The target is a Rhodobacterales antitoxin component of the TIGR02293 family, or possibly one domain of it: MTSVFQLVDWIGAGIPQEAVFRLANRLSSPSRELFTQAFDVDPHASTLSKHTLQPFEGDALIRVACVLVRSTEIFGSEELAEEFMARKNMTLRDGRPILMAIQSCVGFSLVMDVLTRIETGVTP

The starting binder is a nanobody: EVQLVESGGGLVQAGGSLGLSCSASGLTVSRALMGWYRQAPGKQREFVARITGDGVTDYADTVKGRFTISRDNAKNTVYLQMNSLKPEDTAVYYCSSAIPSGDSYWGQGTLVTVSS

Here is the predicted structure of the unmutated complex.
């Protein structure tokens, strides 16, 4: 388990772009397509870039990973978690959780609030 | 249409046991976060127990060791076994469900009264 300070250092030093492909490969359709389109990566690229992510890109990657982990804990499988992440959600004004988490820290916070309310039984 | 129907509530003496059932329709209990909540008169609704799609359970501290949540997927039903009941367990017990769309559902509740 990586500490928060290790994550901060990793983001600042530049997360390898390979991590985007690794997360994309863990996801299934339609989450994978939503994820790769938002990160502007070619899912069919045969050559990995040696570039590292800018800090804001690394932050977005970590936010998606956090939503995946948290929703898996709540629903009990990655299949159900990905269904949550990819579907339009009325509480999020028809936003898709995975895109909201990528697009902004505020969007991520709204997604995590939805997951907390699901876990604790508080409805919006 | 999703519907959750609780049953099994009633009057029981302190130290006794009671089993609650929640029959679900319009959703699959193994693909949802299922839970039990309770509300005593004049109090806010509080968490009691929950079970995830893969069967992981969690309990409120006040009921750990005395209550057990379980699930029968073939009957699409969730249970709450309550042992060593205390008067403070008196409440209306609600079944809840949260599905991956983000929608949540509640039953109408079943009254449990624990007499001293």
């Amino acid at each position: 388990m990586t500490s928060v300070f290790q994550l901060v250092d990793w983001i600042g030093a530049g997360i390898p772009q390979e991590a985007v492909f690794r997360l994309a490969n863990r996801l299934s359709s339609p989450s994978r397509e939503l994820f790769t389109q938002a990160f502007d990566v070619d899912p069919h690229a045969s050559t990995l870039s040696k570039h590292t992510l800018q800090p804001f890109e690394g932050d977005a990657l970590i936010r998606v990973a956090c939503v995946l982990v948290r929703s898996t804990e709540i629903f009990g499988s990655e299949e159900l978690a990905e269904e949550f992440m990819a579907r339009k959600n009325m509480t999020l004004r028809d936003g898709r959780p995975i895109l909201m988490a990528i697009q902004s820290c505020v969007g991520f916070s709204l997604v995590m609030d939805v997951l907390t309310r699901i876990e604790t039984g508080v409805t919006p | 249409e999703v519907q959750l129907v609780e049953s099994g509530g009633g009057l029981v003496q302190a130290g006794g046991s009671l089993g609650l059932s929640c029959s679900a329709s319009g959703l699959t209990v193994s693909r949802a976060l299922m839970g039990w909540y309770r509300q005593a008169p004049g109090k806010q609704r509080e968490f009691v127990a929950r079970i995830t799609g893969d069967g992981v359970t969690d309990y409120a501290d006040t009921v750990k060791g005395r209550f057990t949540i379980s699930r029968d997927n073939a009957k699409n039903t969730v249970y709450l076994q309550m042992n060593s009941l205390k008067p403070e367990d008196t409440a209306v017990y609600y079944c809840s469900s949260a599905i991956p769309s983000g929608d949540s559902y509640w039953g109408q509740g079943t009254l449990v009264t624990v007499s001293s």

The site spans helical target residues around Phe75, Leu80, Glu83 and Ile118, with loop residues such as Gly76, Asn89 and Gly121. The binder meets it through its CDR loops and framework residues Tyr37 and Trp106. Numbering is sequential along each chain, and swaps are always in the binder. All structures and binding outcomes here come from predicted interfaces, not measurements.

In CDR3, Pro100 rests against target Phe75, Leu80, Glu83 and Phe84, while Gly102 grazes target Asn89 and Ile118, and Ser104 target Thr123. Would P100M/G102K/S104T be expected to raise or lower binding?

Result: Lower it, most likely, and by a lot. No reliable complex emerges. Proline offers a compact, rigid hydrophobic surface that flexible methionine may not replace, though any of the swaps could be responsible.

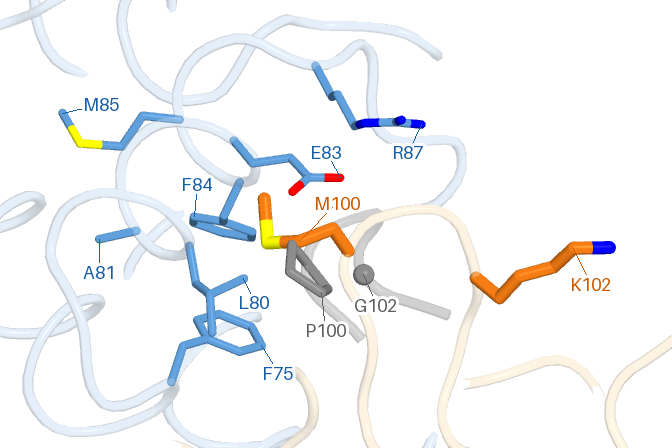
P100M and G102K laid onto the earlier pose near target Phe75, Leu80 and Phe84, with old side chains gray, new ones orange and target residues blue. The close-ups each come from a single predicted structure, whose polar contacts are dashed; a bond that most other predictions lack is treated as absent in the text.

Ile99 brushes target Phe75, Ser101 has a backbone hydrogen bond with target Asn89, and Gly102 lies next along CDR3. Does I99S/S101D/G102L make a better predicted binder?

Result: No, a far worse one, with no dependable placement. Adding a charge and replacing a flexible glycine may disturb the loop.

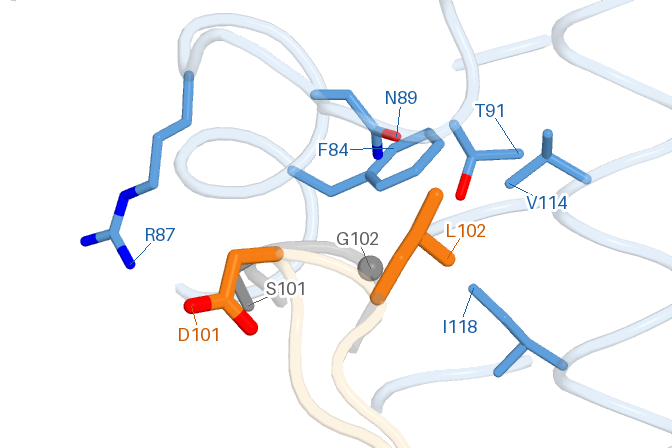
G102L and S101D near target Phe84, Asn89 and Ile118.

CDR1's Arg31 forms salt bridges with target Glu79 and Glu83 and leans on target Leu80; Ser101 and Ser104 meet target Asn89 and Thr123. What does R31N/S101G/S104G do to the modelled strength of the complex?

Result: Weakens it greatly, leaving the binder's position uncertain. Asparagine lacks arginine's charge and reach, and the glycines may loosen CDR3.

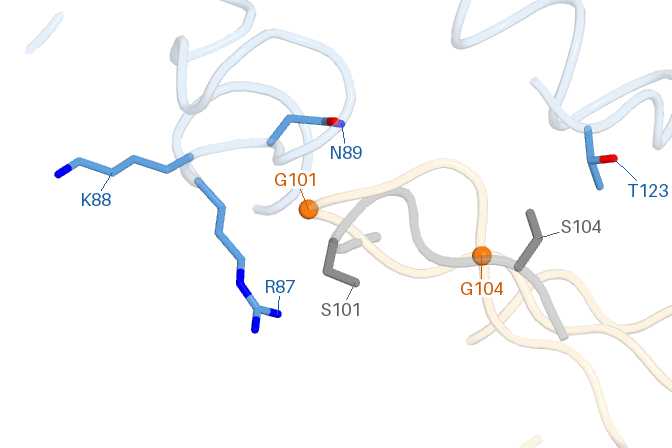
S101G and S104G near target Asn89 and Thr123.

Arg31 faces those target glutamates. In CDR2, Thr52 skims target Glu73 through Gly76, and Gly53 hydrogen-bonds to target Phe75, backbone to backbone. Good or bad for predicted binding: R31K/T52A/G53R?

Result: Very bad, with no credible docking. Lysine keeps the charge but not arginine's forked tip, and backbones this close may leave no room for a side chain at 53.

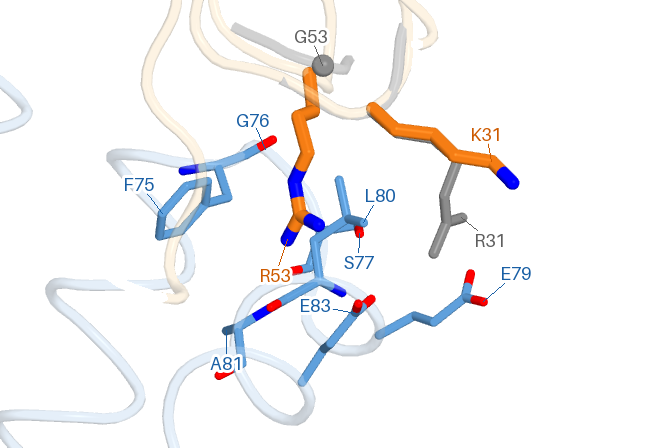
G53R and R31K laid onto the earlier pose near target Phe75, Glu79 and Glu83.

Val56 in CDR2 and Asp103 in CDR3 have no lasting contacts, and Ile99 just reaches target Phe75. Quick check on V56S/I99T/D103E: predicted gain, loss or wash?

Result: Wash. Ser56 stays clear, Thr99 still brushes target Phe75, and Glu103 only grazes target Met90. These positions seem peripheral, and the starting binder remains the working design.

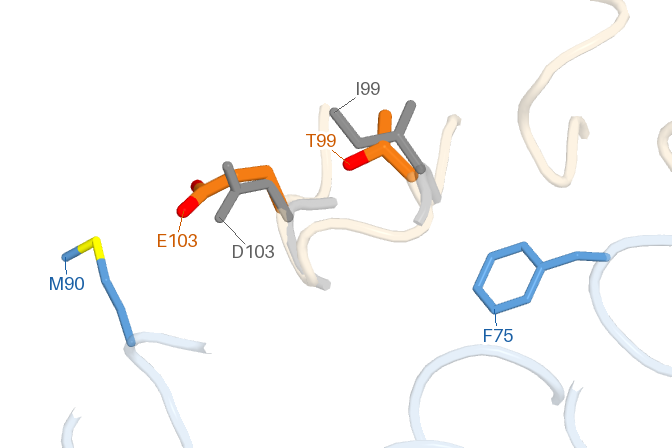
I99T and D103E near target Phe75 and Met90.

Arg31 pairs with target Glu79 and Glu83, its neighbour Ala32 has no steady partner, and Thr52 lightly meets the target around Phe75. Is R31S/A32Y/T52G a predicted upgrade?

Result: No, a steep downgrade without a trustworthy pose. Serine cannot form salt bridges, a plausible cause, though the bulky tyrosine could also distort CDR1.

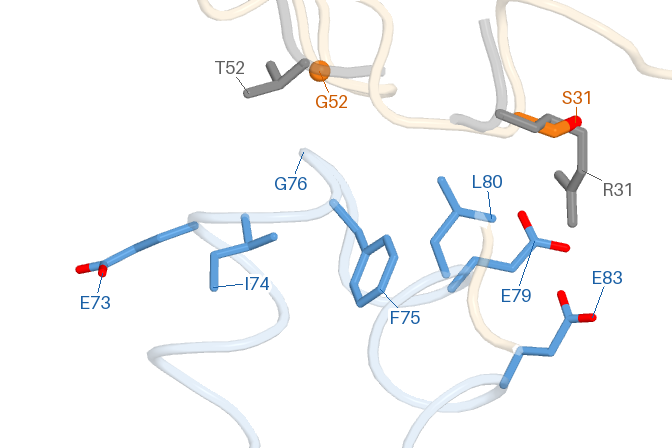
R31S and T52G near target Phe75, Glu79 and Glu83.

Thr52 makes only glancing contact with target Glu73, Ile74, Phe75 and Gly76. Should T52N raise or lower predicted binding?

Result: Raise it, most likely. Asn52 hydrogen-bonds to the backbone of target Glu73 and settles against target Phe75 and Gly76. Its amide extends farther than threonine's hydroxyl, apparently enough to reach an available backbone group. T52N joins the working design.

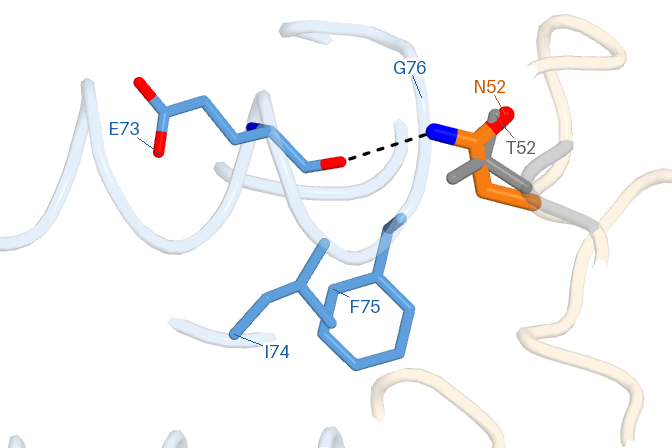
T52N beside target Glu73, Ile74, Phe75 and Gly76.

CDR1's Leu33 lies against target Ile118 and Glu119. CDR2's Arg50 grips that Glu119 through packing, a salt bridge and a hydrogen bond to its backbone, and Ser101 bonds with target Asn89. Does L33F/R50K/S101N improve the binder in the model?

Result: No, it is much worse. Phe33 adds contact with target Ile74 and Asn101 keeps its bond, but Lys50 retains only the salt bridge. Binder Tyr37 also loses its hydrogen bond to target Thr120, and Asn52 its packing on target Phe75. The larger ring may shift the binder, and charge alone may not replace arginine.

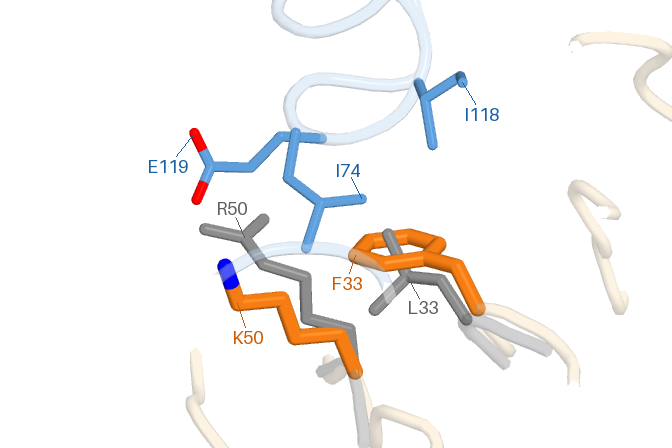
L33F and R50K near target Ile74, Ile118 and Glu119.

Arg31 engages the target's acidic patch, CDR3's Ala98 sits against target Ile118, and Pro100 covers target Phe75, Leu80 and Phe84. What does R31N/A98V/P100I do to the computed strength of the complex?

Result: Weakens it severely, and no convincing arrangement is found. The charge at 31 is gone, and branched side chains may crowd CDR3 despite being hydrophobic.

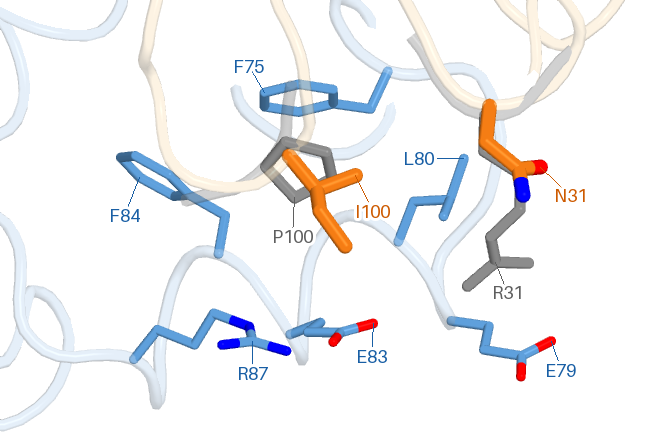
P100I and R31N near target Phe75, Glu79, Glu83 and Phe84.

Leu33 contacts target Ile118 and Glu119, Gly102 skims target Asn89 and Ile118, and Ser104 now has no steady contact. Good or bad for expected binding: L33G/G102K/S104I?

Result: Very bad; the binder finds no clear position. Glycine removes the hydrophobic surface at 33, although Lys102 is equally suspect, having appeared in an earlier large loss.

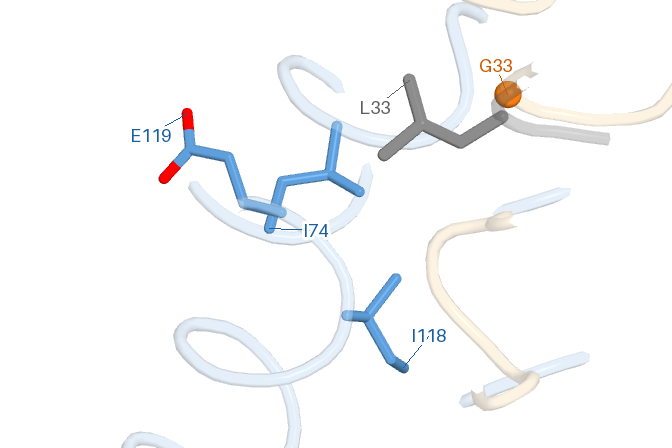
L33G laid onto the earlier pose near target Ile74, Ile118 and Glu119.

Arg50 holds target Glu119, Asn52 bonds to the backbone of target Glu73, and Pro100 nestles by target Phe75 and Phe84. R50V/N52R/P100V: gain, loss or wash in the prediction?

Result: A large loss. Val100 keeps proline's partners, and Arg52 bonds to the backbone of target Glu73 and Ile74, though it no longer lies against target Phe75 and Gly76. Val50 loses steady contact altogether, making the missing salt bridge a likely contributor.

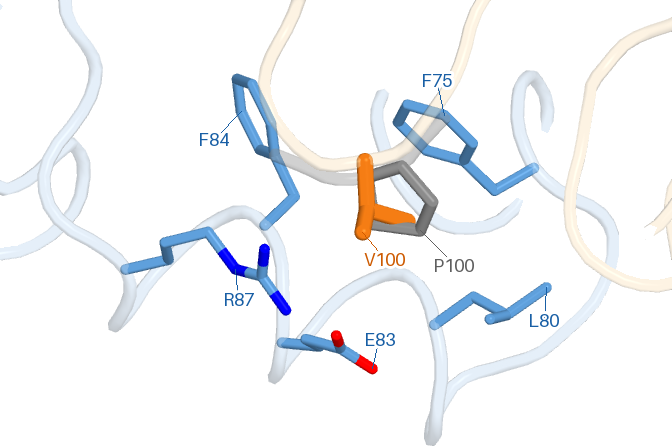
P100V near target Phe75, Leu80, Glu83 and Phe84.

Asp54 in CDR2 rests on target Gly76, Val56 has no regular partner, and Ile99 brushes target Phe75. Would D54A/V56T/I99L be an upgrade in modelled binding?

Result: Yes, an upgrade, although the contacts are unchanged and do not explain it. Removing a negative charge near a glutamate-rich surface might help, but no swap is isolated. All three enter the working design alongside T52N.

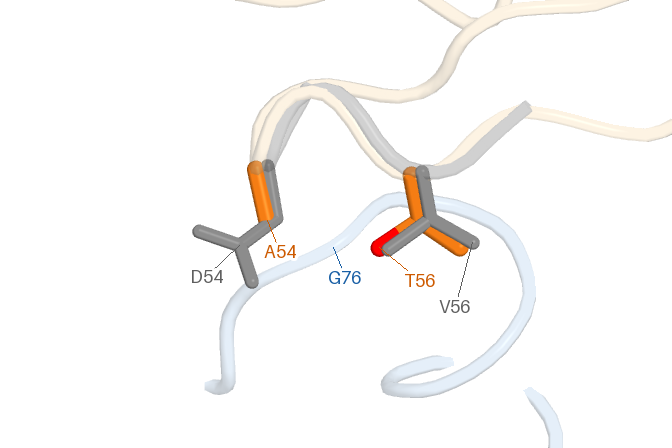
D54A and V56T with target Gly76.

Asn52 bonds to target Glu73, Ala54 sits on target Gly76, and Thr56 makes no lasting contact. Is N52T/A54N/T56S expected to raise or lower binding?

Result: Lower it, most likely, and sharply. Asn54 gains a hydrogen bond to the backbone of target Gly76, but Thr52 returns to glancing contact. That fits the earlier advantage of asparagine at 52, though the other swaps may add to the drop.

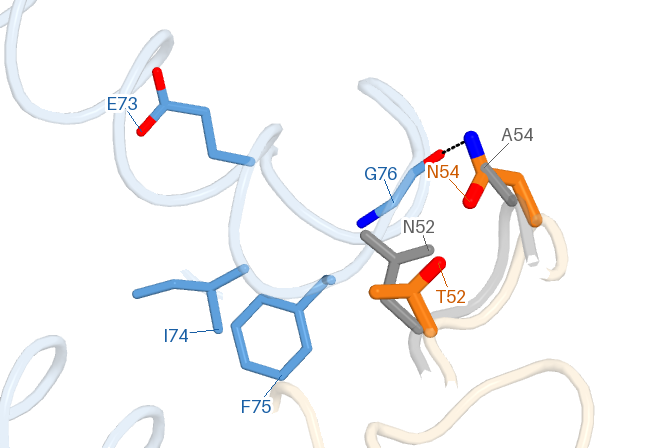
N52T and A54N beside target Glu73, Phe75 and Gly76.

In the working design, Leu33 packs against target Ile118. Does L33Q make a better predicted binder?

Result: No, a worse one. Gln33 trades that packing for a hydrogen bond to the backbone of target Ile118. With only one swap involved, the inference is cleaner: hydrophobic fit seems worth more here than a polar bond.

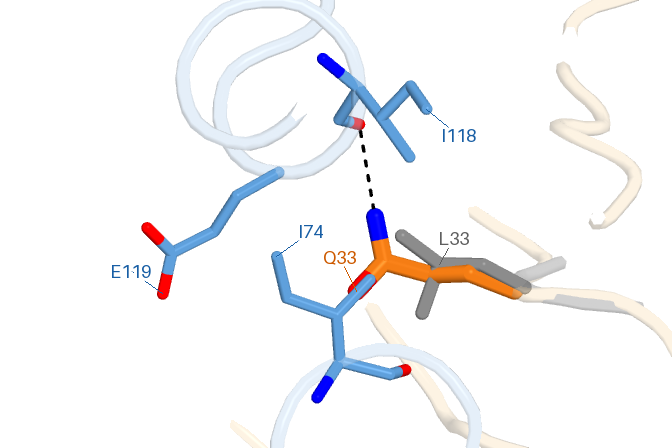
L33Q near target Ile74, Ile118 and Glu119.

Leu33 meets target Ile118, Pro100 the patch around target Phe75 and Phe84, and Gly102 the edge of target Asn89. What does L33W/P100Y/G102Q do to the complex's predicted strength?

Result: Weakens it drastically, with no reliable binding geometry. Aromatic rings often suit hydrophobic surfaces, but these may be too large for spaces that leucine and proline already fill.

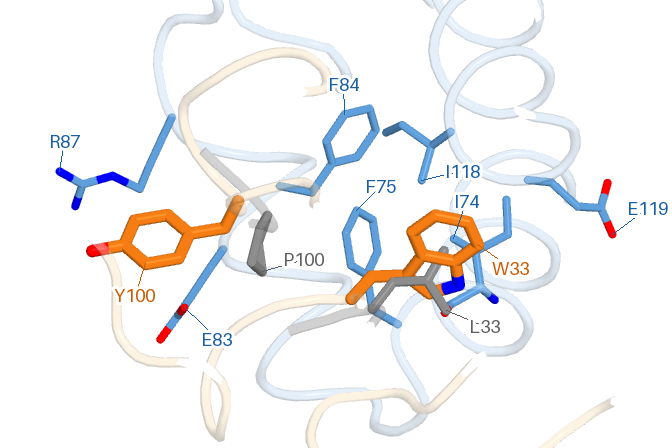
P100Y and L33W near target Phe75, Phe84 and Ile118.

Gly53 pairs with the backbone of target Phe75, Leu99 grazes that same residue, and Gly102 grazes target Asn89. Good or bad for computed binding: G53Y/L99T/G102A?

Result: Very bad, and the pose is unresolved. Threonine at 99 appeared in a neutral candidate, so suspicion falls on the lost glycines. Tyrosine at 53 may block the close backbone approach.

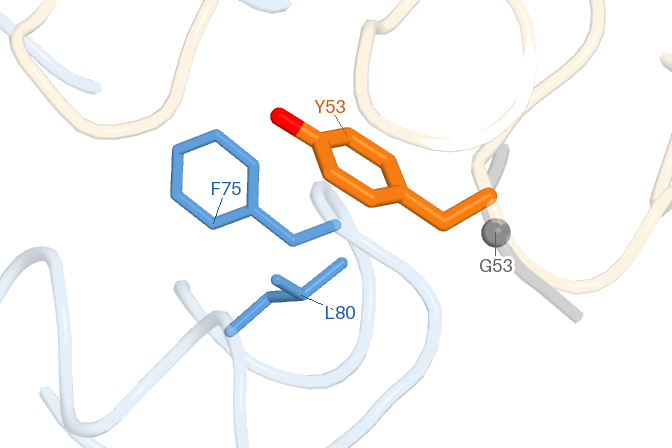
G53Y near target Phe75 and Leu80.

Ala98 now only brushes target Phe75 and Ile118. Does A98L come out as a predicted gain, loss or wash?

Result: Loss. Leu98 packs against target Ile118, and binder Asn52 gains a bond to the backbone of target Ile74. But binder Leu33 loses its hold on target Ile118, and Tyr37 its packing and hydrogen bond with target Thr120. The larger side chain seems to displace its neighbours.

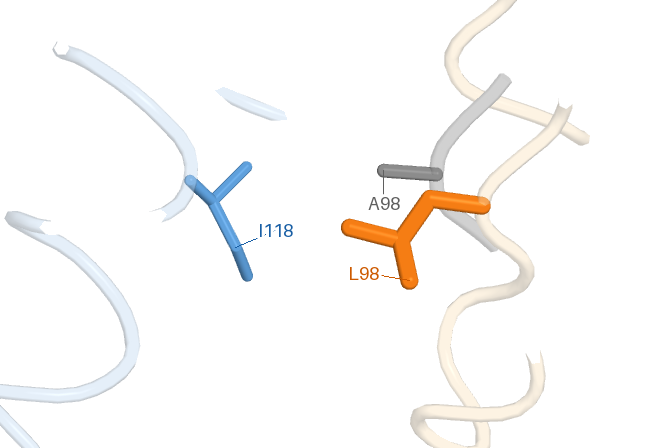
A98L beside target Ile118.

The best design overall carries T52N/D54A/V56T/I99L and is predicted to bind far better than the start, with moderate confidence in its interface: EVQLVESGGGLVQAGGSLGLSCSASGLTVSRALMGWYRQAPGKQREFVARINGAGTTDYADTVKGRFTISRDNAKNTVYLQMNSLKPEDTAVYYCSSALPSGDSYWGQGTLVTVSS

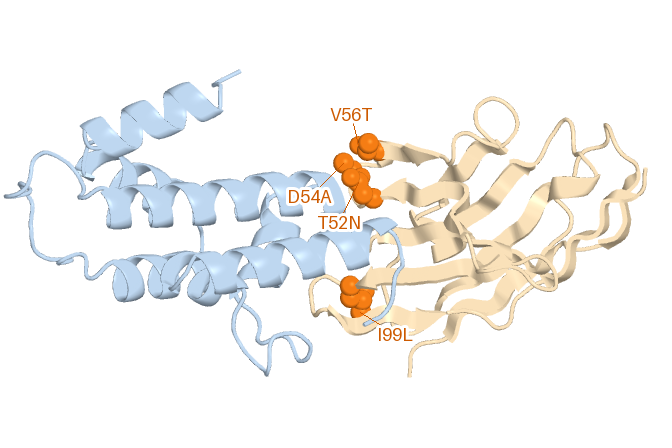
The whole final complex, with the target pale blue, the binder pale orange and side chains that differ from the start as orange spheres.

So what does this target want? The predictions favor arginines at binder positions 31 and 50, facing target Glu79 and Glu83 on one side and Glu119 on the other. They favor compact hydrophobic side chains, with Leu33 against target Ile118 and Pro100 against target Phe75, Leu80 and Phe84. Target backbone matters too: binder Asn52 bonds to Glu73, binder Gly53 to Phe75, and binder Tyr37 to Thr120 and Gly121. Binder positions 54, 56 and 99 leave some room for change.

The single swaps give the clearest guidance on predicted binding: choose asparagine over threonine at 52, keep 98 small, and avoid trading leucine for a polar amide at 33. Candidates replacing Arg31, Arg50, Gly53, Pro100 or Gly102 all fare much worse in the models, but always with other swaps present, so those warnings are less certain. Above all, avoid adding a contact at the expense of those already in place.